A methionine lies exposed on a helix of this target, a MarR family DNA-binding transcriptional regulator from Alicyclobacillus. Together with nearby valines, it forms a small greasy patch in a site otherwise rich in arginines and other polar residues. Here we compare variants of a helical, 94-residue minibinder modelled against that surface. All structures and effects on binding are computed, and it would take experiments to confirm them.

Target sequence: MAGEMSLEVLFEDLQKVNRALRAGSLRQGDLQITRVQWMILRTLRKRPGCPIGQLAEKLDVRPSTMSQMLDRLEKMGWIIRRISSTDSRVRTVDLTPEGERVIRAVESTWLSRLRRPFEALSEEERVQLVTLFHKLAQAIPADRGVDDPDGQAIPPDRSVDEPRGPHDFATGQGDPVDR

Starting binder sequence: MSEEKREIVEMIKEALDRFGFPRKGATRDDVGVALLEVALDKVEDIDGVAEEIYPKAGNYREYAVLLAKLVFDVEDEEEAEELIEEVMEELEEA

In the starting model, the binder's Phe19, Phe21 and Val33 gather around target Met69, while acidic side chains on binder helix 2 face target Arg35 and Arg62. Each design below alters the current lead, meaning the best binder so far, and is compared with it.

## Design 1: Glu51→Ala

With Glu51→Ala in binder helix 3, predicted binding is weaker. The glutamate only grazes target Arg164, yet the alanine variant cannot be placed reliably on the target. So faint a contact does not explain the loss, and the starting binder remains the current lead.

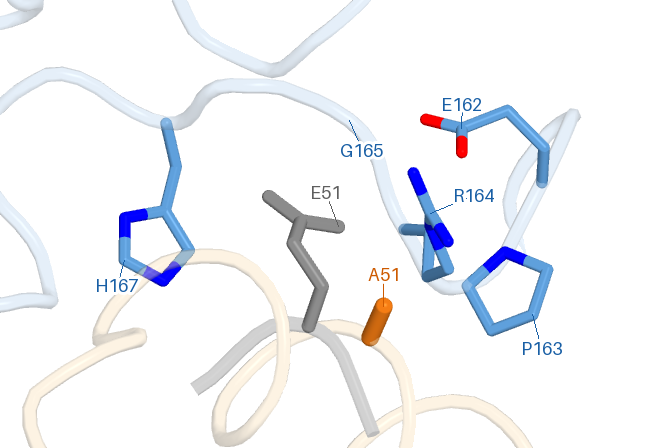
Glu51→Ala overlaid on the earlier pose near target Arg164, with the old side chain in gray, the new one in orange and target residues in blue. The close-ups each come from a single predicted structure, whose polar contacts are dashed; the text goes by what most predictions agree on, which may be fewer bonds.

## Design 2: Arg18→Lys

Arg18→Lys, in helix 1, makes the design less likely to bind, by the model. Binder Arg18 hydrogen-bonds to target Arg72 through its backbone, while the lysine version has no dependable pose. Lysine keeps both that backbone and the positive charge, so the cause is unclear. The replacement is dropped.

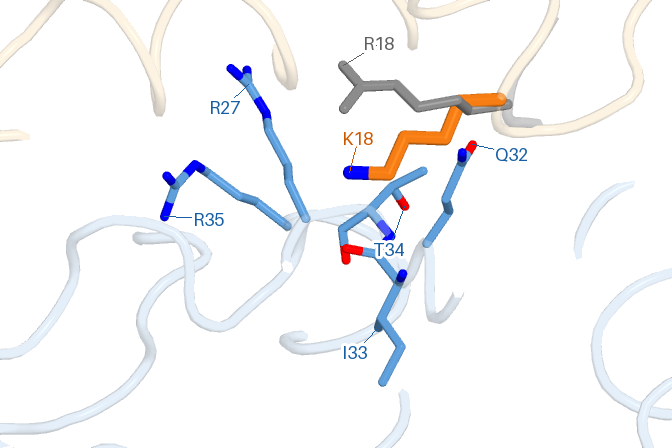
Arg18→Lys overlaid on the earlier pose, with target Arg27, Gln32 and Thr34.

## Design 3: Arg18→Ala + Tyr63→Arg

Together, Arg18→Ala + Tyr63→Arg are predicted to stabilize the complex. In helix 4, binder Tyr63 simply rests against target Asp60, whereas arginine keeps that packing and adds a salt bridge to the carboxylate. Binder Ala18 retains the backbone hydrogen bond to target Arg72 and gains one to target Gln37. The pose shifts, and binder Tyr54 leaves target Lys58.

Pairing with an acid in a largely basic site is a plausible source of the gain, but neither replacement is tested alone, so neither can take the credit. Both go into the current lead.

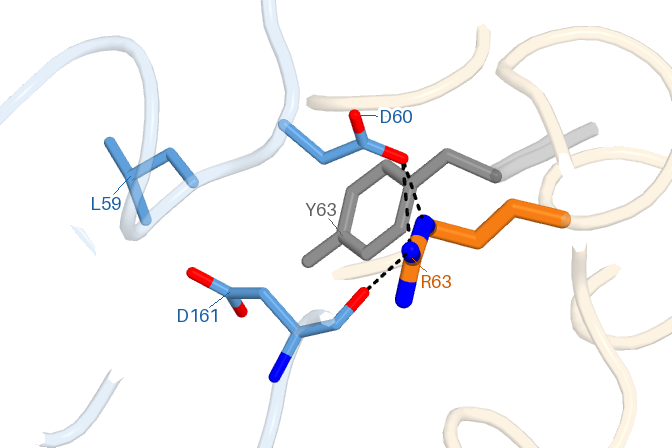
Tyr63→Arg with target Leu59, Asp60 and Asp161.

## Design 4: Phe21→Asn

The replacement Phe21→Asn is computed to be unfavorable. From the loop after binder helix 1, the phenylalanine ring lies against target Thr65, Gln68 and Met69. The smaller, polar asparagine just brushes Gln68. As the binder moves, its Val33 reaches target Val36, but its Phe19 loses packing with target Gln37 and Met69. An amide here may unsettle the neighboring hydrophobic cluster, and the current lead is unchanged.

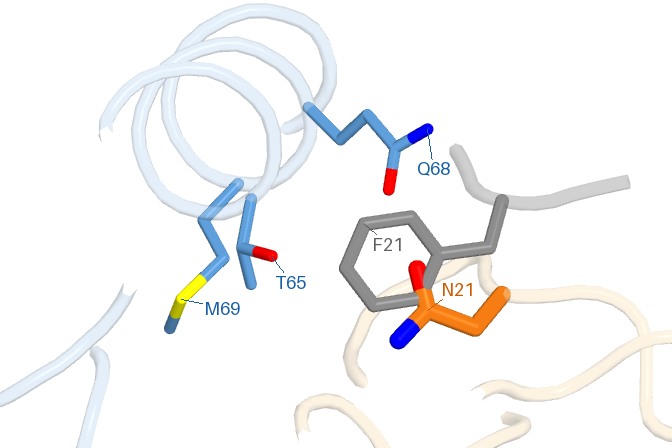
Phe21→Asn beside target Thr65, Gln68 and Met69.

## Design 5: Asp30→Gln

Predicted binding is stronger with Asp30→Gln in helix 2. The aspartate hardly reaches target Thr65 and Gln68, while glutamine makes a hydrogen bond to Gln68. Its extra length probably helps, as may an amide that can both donate and accept hydrogen bonds. Binder Phe21 slips off target Gln68 in the adjusted pose. Gln30 is carried forward.

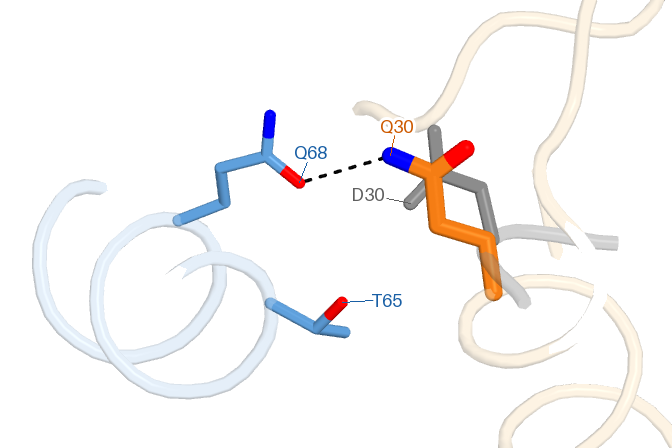
Asp30→Gln with target Thr65 and Gln68.

## Design 6: Tyr54→Ile

Tyr54→Ile leaves predicted binding about the same. In the current lead, this tyrosine in the loop after helix 3 leans on target Phe169. With isoleucine, the pose moves and the position has no lasting contact with the target. The aromatic pairing therefore seems to contribute little. Tyrosine stays.

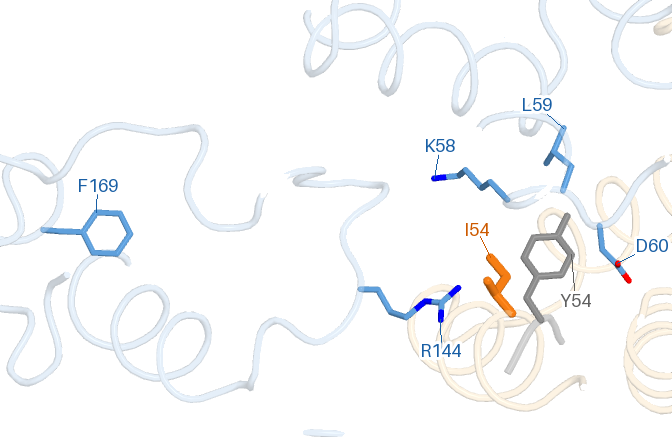
Tyr54→Ile with target Lys58, Leu59, Asp60 and Phe169.

## Design 7: Tyr54→Phe

At the same position, Tyr54→Phe is computed to be roughly neutral. Without its hydroxyl, the ring still meets target Phe169 and also touches target Met39. The binder shifts, and its Arg63 gains a hydrogen bond to the backbone of target Leu59. These added contacts bring no clear advantage, so the replacement is not kept.

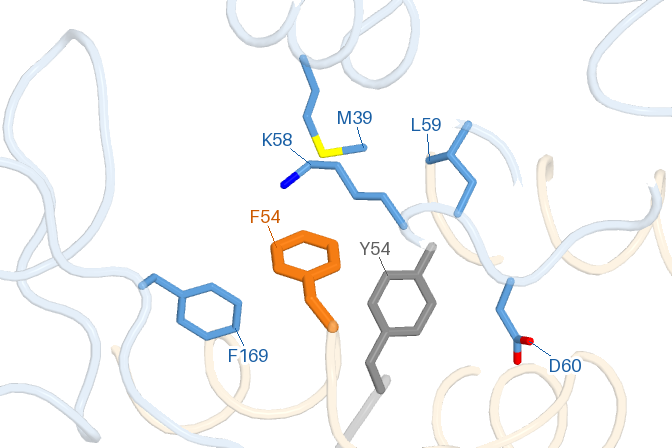
Tyr54→Phe with target Met39, Leu59 and Phe169.

## Design 8: Glu37→Trp

Glu37→Trp, in helix 2, is predicted to destabilize the complex severely. The glutamate fits against target Thr34, Arg35 and Val36 and hydrogen-bonds to the backbone of the latter two. With tryptophan, no convincing pose emerges.

Those target residues sit at the start of a helix, where exposed backbone NH groups welcome a carboxylate. A bulky indole cannot accept the same hydrogen bonds and probably crowds the spot. The current lead keeps Glu37.

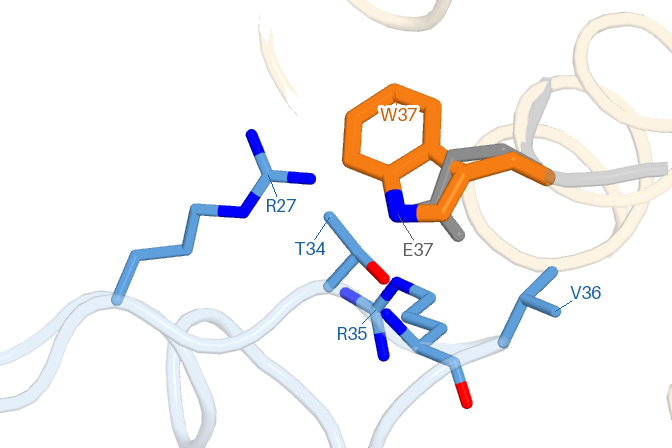
Glu37→Trp overlaid on the earlier pose, with target Thr34, Arg35 and Val36.

## Design 9: Ala18→Asp

By the model, the design with Ala18→Asp is about as likely to bind as the current lead. Aspartate preserves the backbone hydrogen bond to target Arg72, adding a salt bridge to target Arg27 and contact with target Thr34. In the altered pose, binder Phe21 meets target Thr65 and binder Tyr60 meets target Arg62. The cost of stripping water from the charges may cancel what the salt bridge offers. Alanine remains.

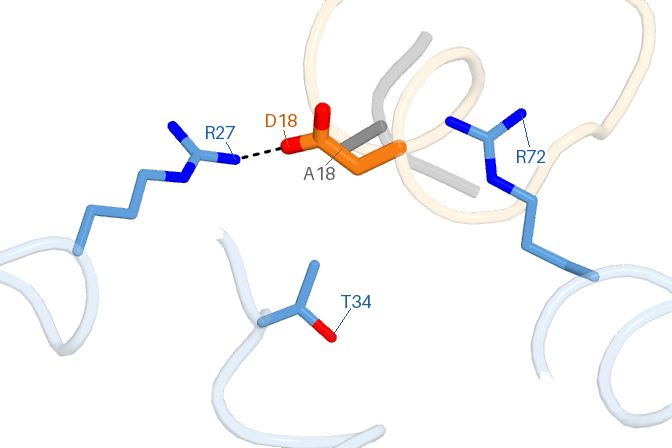
Ala18→Asp with target Arg27, Thr34 and Arg72.

## Design 10: Glu44→Ile

Glu44→Ile, in the loop after helix 2, weakens predicted binding. The glutamate lies along target Arg19, forms a salt bridge with it, and makes a backbone hydrogen bond to target Asn18. Isoleucine, in a shifted pose, only rests against Asn18. Nonpolar contact seems a poor trade for those polar links, and Glu44 is retained.

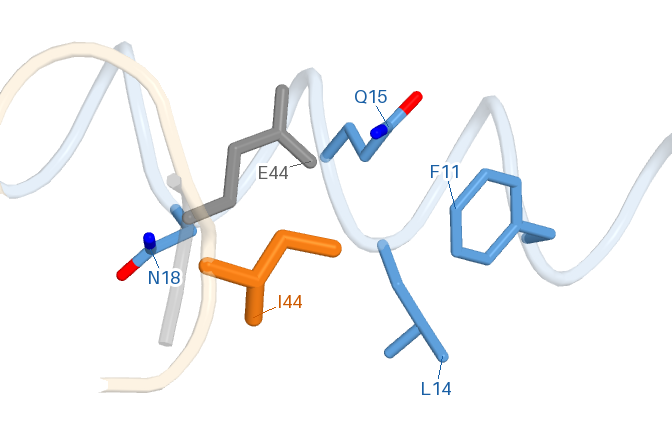
Glu44→Ile, with the old binder overlaid on the new pose, near target Phe11, Leu14, Gln15 and Asn18.

## Design 11: Arg61→Ser

Little changes in predicted binding with Arg61→Ser in helix 4. The arginine only skims target Asp60, and serine has no consistent partner. The binder resettles with its Phe21 against target Thr65 and Gln68. Position 61 appears peripheral to the interface, and the current lead stands.

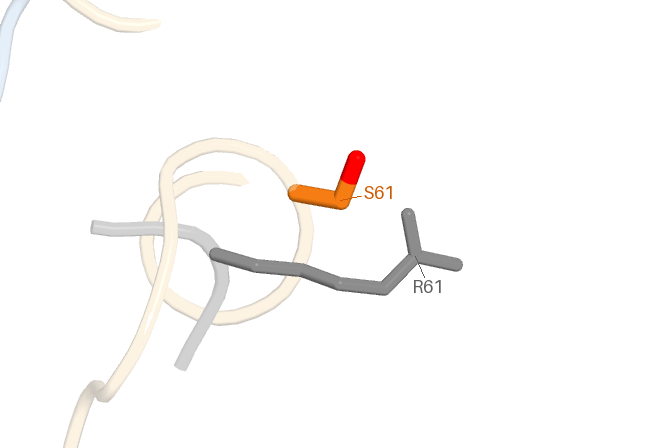
Arg61→Ser, with no target residue close enough to be drawn.

## Design 12: Tyr60→Phe

Tyr60→Phe, also in helix 4, is predicted to leave the complex about as stable as before. Both rings sit against target Asp60, although the backbone hydrogen bond from this position to Asp60 disappears as the pose adjusts. That suggests neither the bond nor the tyrosine hydroxyl matters much. The binder keeps Tyr60.

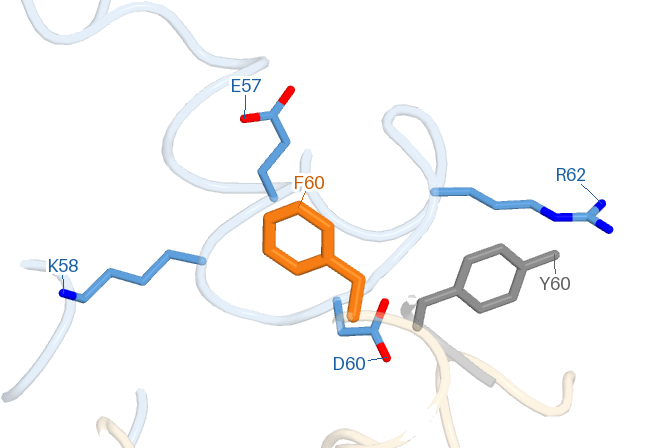
Tyr60→Phe with target Glu57, Lys58, Asp60 and Arg62.

## Design 13: Phe19→Arg

With Phe19→Arg in helix 1, the design is far less likely to bind, by the model. The phenylalanine nestles among target Thr34, Val36, Gln37 and Met69, while the arginine variant finds no reliable placement. The likely problem is that a ring covering the greasy patch gives way to a charge that is costly to bury, close to the target's own arginines. Phe19 stays.

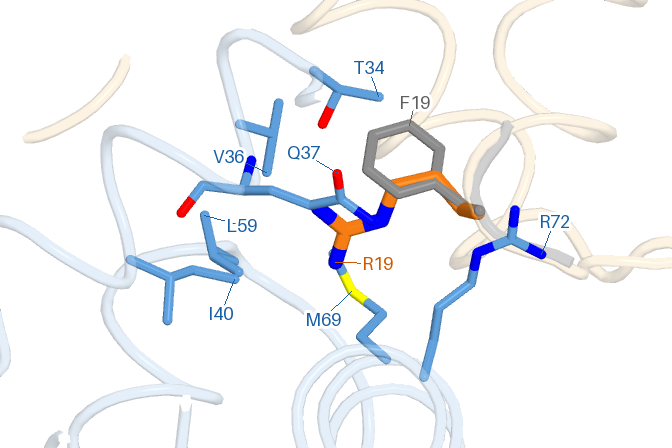
Phe19→Arg overlaid on the earlier pose, with target Thr34, Val36, Gln37, Met69 and Arg72.

## Design 14: Arg28→Leu

In helix 2, Arg28→Leu is computed to be favorable. Neither side chain keeps up any contact with the target, so the effect looks indirect. The pose changes: binder Asp17 gains a backbone hydrogen bond to target Arg72, binder Thr27 hydrogen-bonds to target Arg62, and binder Phe21 meets target Thr65. Binder Tyr60 loses its backbone bond to target Asp60.

Leucine might steady the helix, or losing a positive charge might ease the approach to a basic surface, but the contacts do not settle it. Leu28 joins the current lead.

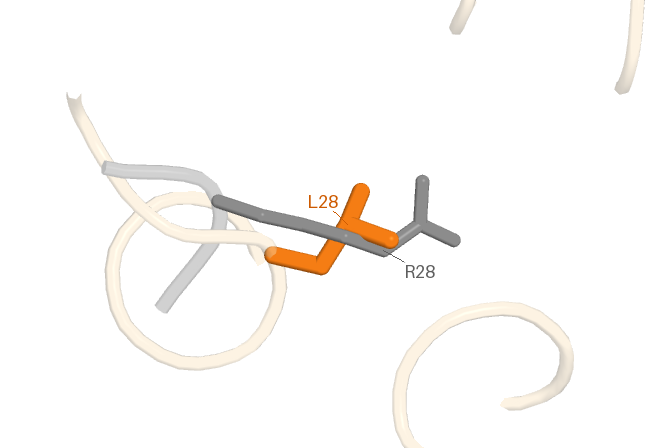
Arg28→Leu, with no target residue near enough to be shown.

## Design 15: Phe21→Val

Phe21→Val strengthens predicted binding. Where the ring lies against target Thr65, Gln68 and Met69, valine only brushes the last two. The gains appear elsewhere as the binder moves: its Ala18 makes a backbone hydrogen bond to target Gln37, its Gln30 bonds to target Thr65, and its Val33 meets target Val36. Packing is lost between binder Phe19 and target Gln37, and between binder Asp29 and target Thr65.

Smaller size cannot be the whole explanation, since asparagine in this loop is computed to be unfavorable. Valine may let the binder reseat while keeping the area nonpolar, and unlike asparagine it leaves binder Phe19 on target Met69. The replacement is kept.

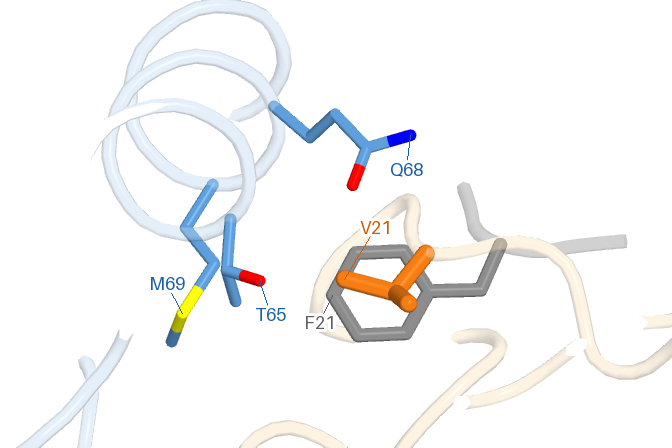
Phe21→Val beside target Thr65, Gln68 and Met69.

## The resulting binder

The best design of the series carries Arg18→Ala + Phe21→Val + Arg28→Leu + Asp30→Gln + Tyr63→Arg. Its predicted binding is far stronger than that of the starting binder, and its interface is modelled with confidence.

Final binder sequence: MSEEKREIVEMIKEALDAFGVPRKGATLDQVGVALLEVALDKVEDIDGVAEEIYPKAGNYRERAVLLAKLVFDVEDEEEAEELIEEVMEELEEA

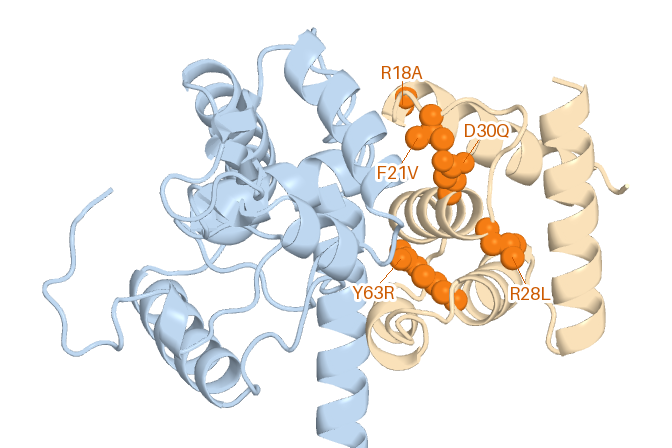
The whole final complex, with the target in pale blue, the binder in pale orange and the side chains that differ from the start as orange spheres.

## What this target wants

The predictions favor two anchors on the binder: a hydrophobic ring at position 19, covering target Val36 and Met69, and a carboxylate at 37, meeting the backbone of target Arg35 and Val36. Around them, they favor an acid at 44 facing target Arg19, a glutamine at 30 reaching target Thr65 and Gln68, and a small nonpolar side chain at 21. Arginine at 63, opposite target Asp60, is favored in combination with alanine at 18, and leucine is preferred to arginine at 28, away from direct contact.

Other parts of the modelled interface go untested here. Binder Asp29 and Asp41 form salt bridges with target Arg62 and Arg35, respectively, while binder Val33 and Leu36 lie against target Val36. Binder positions 54, 60 and 61 tolerate the replacements tried, without clear gain.

The predictions argue most strongly against arginine at binder position 19 and tryptophan at 37. They also disfavor asparagine at 21, isoleucine at 44 and, for reasons the contacts leave open, lysine at 18 and alanine at 51.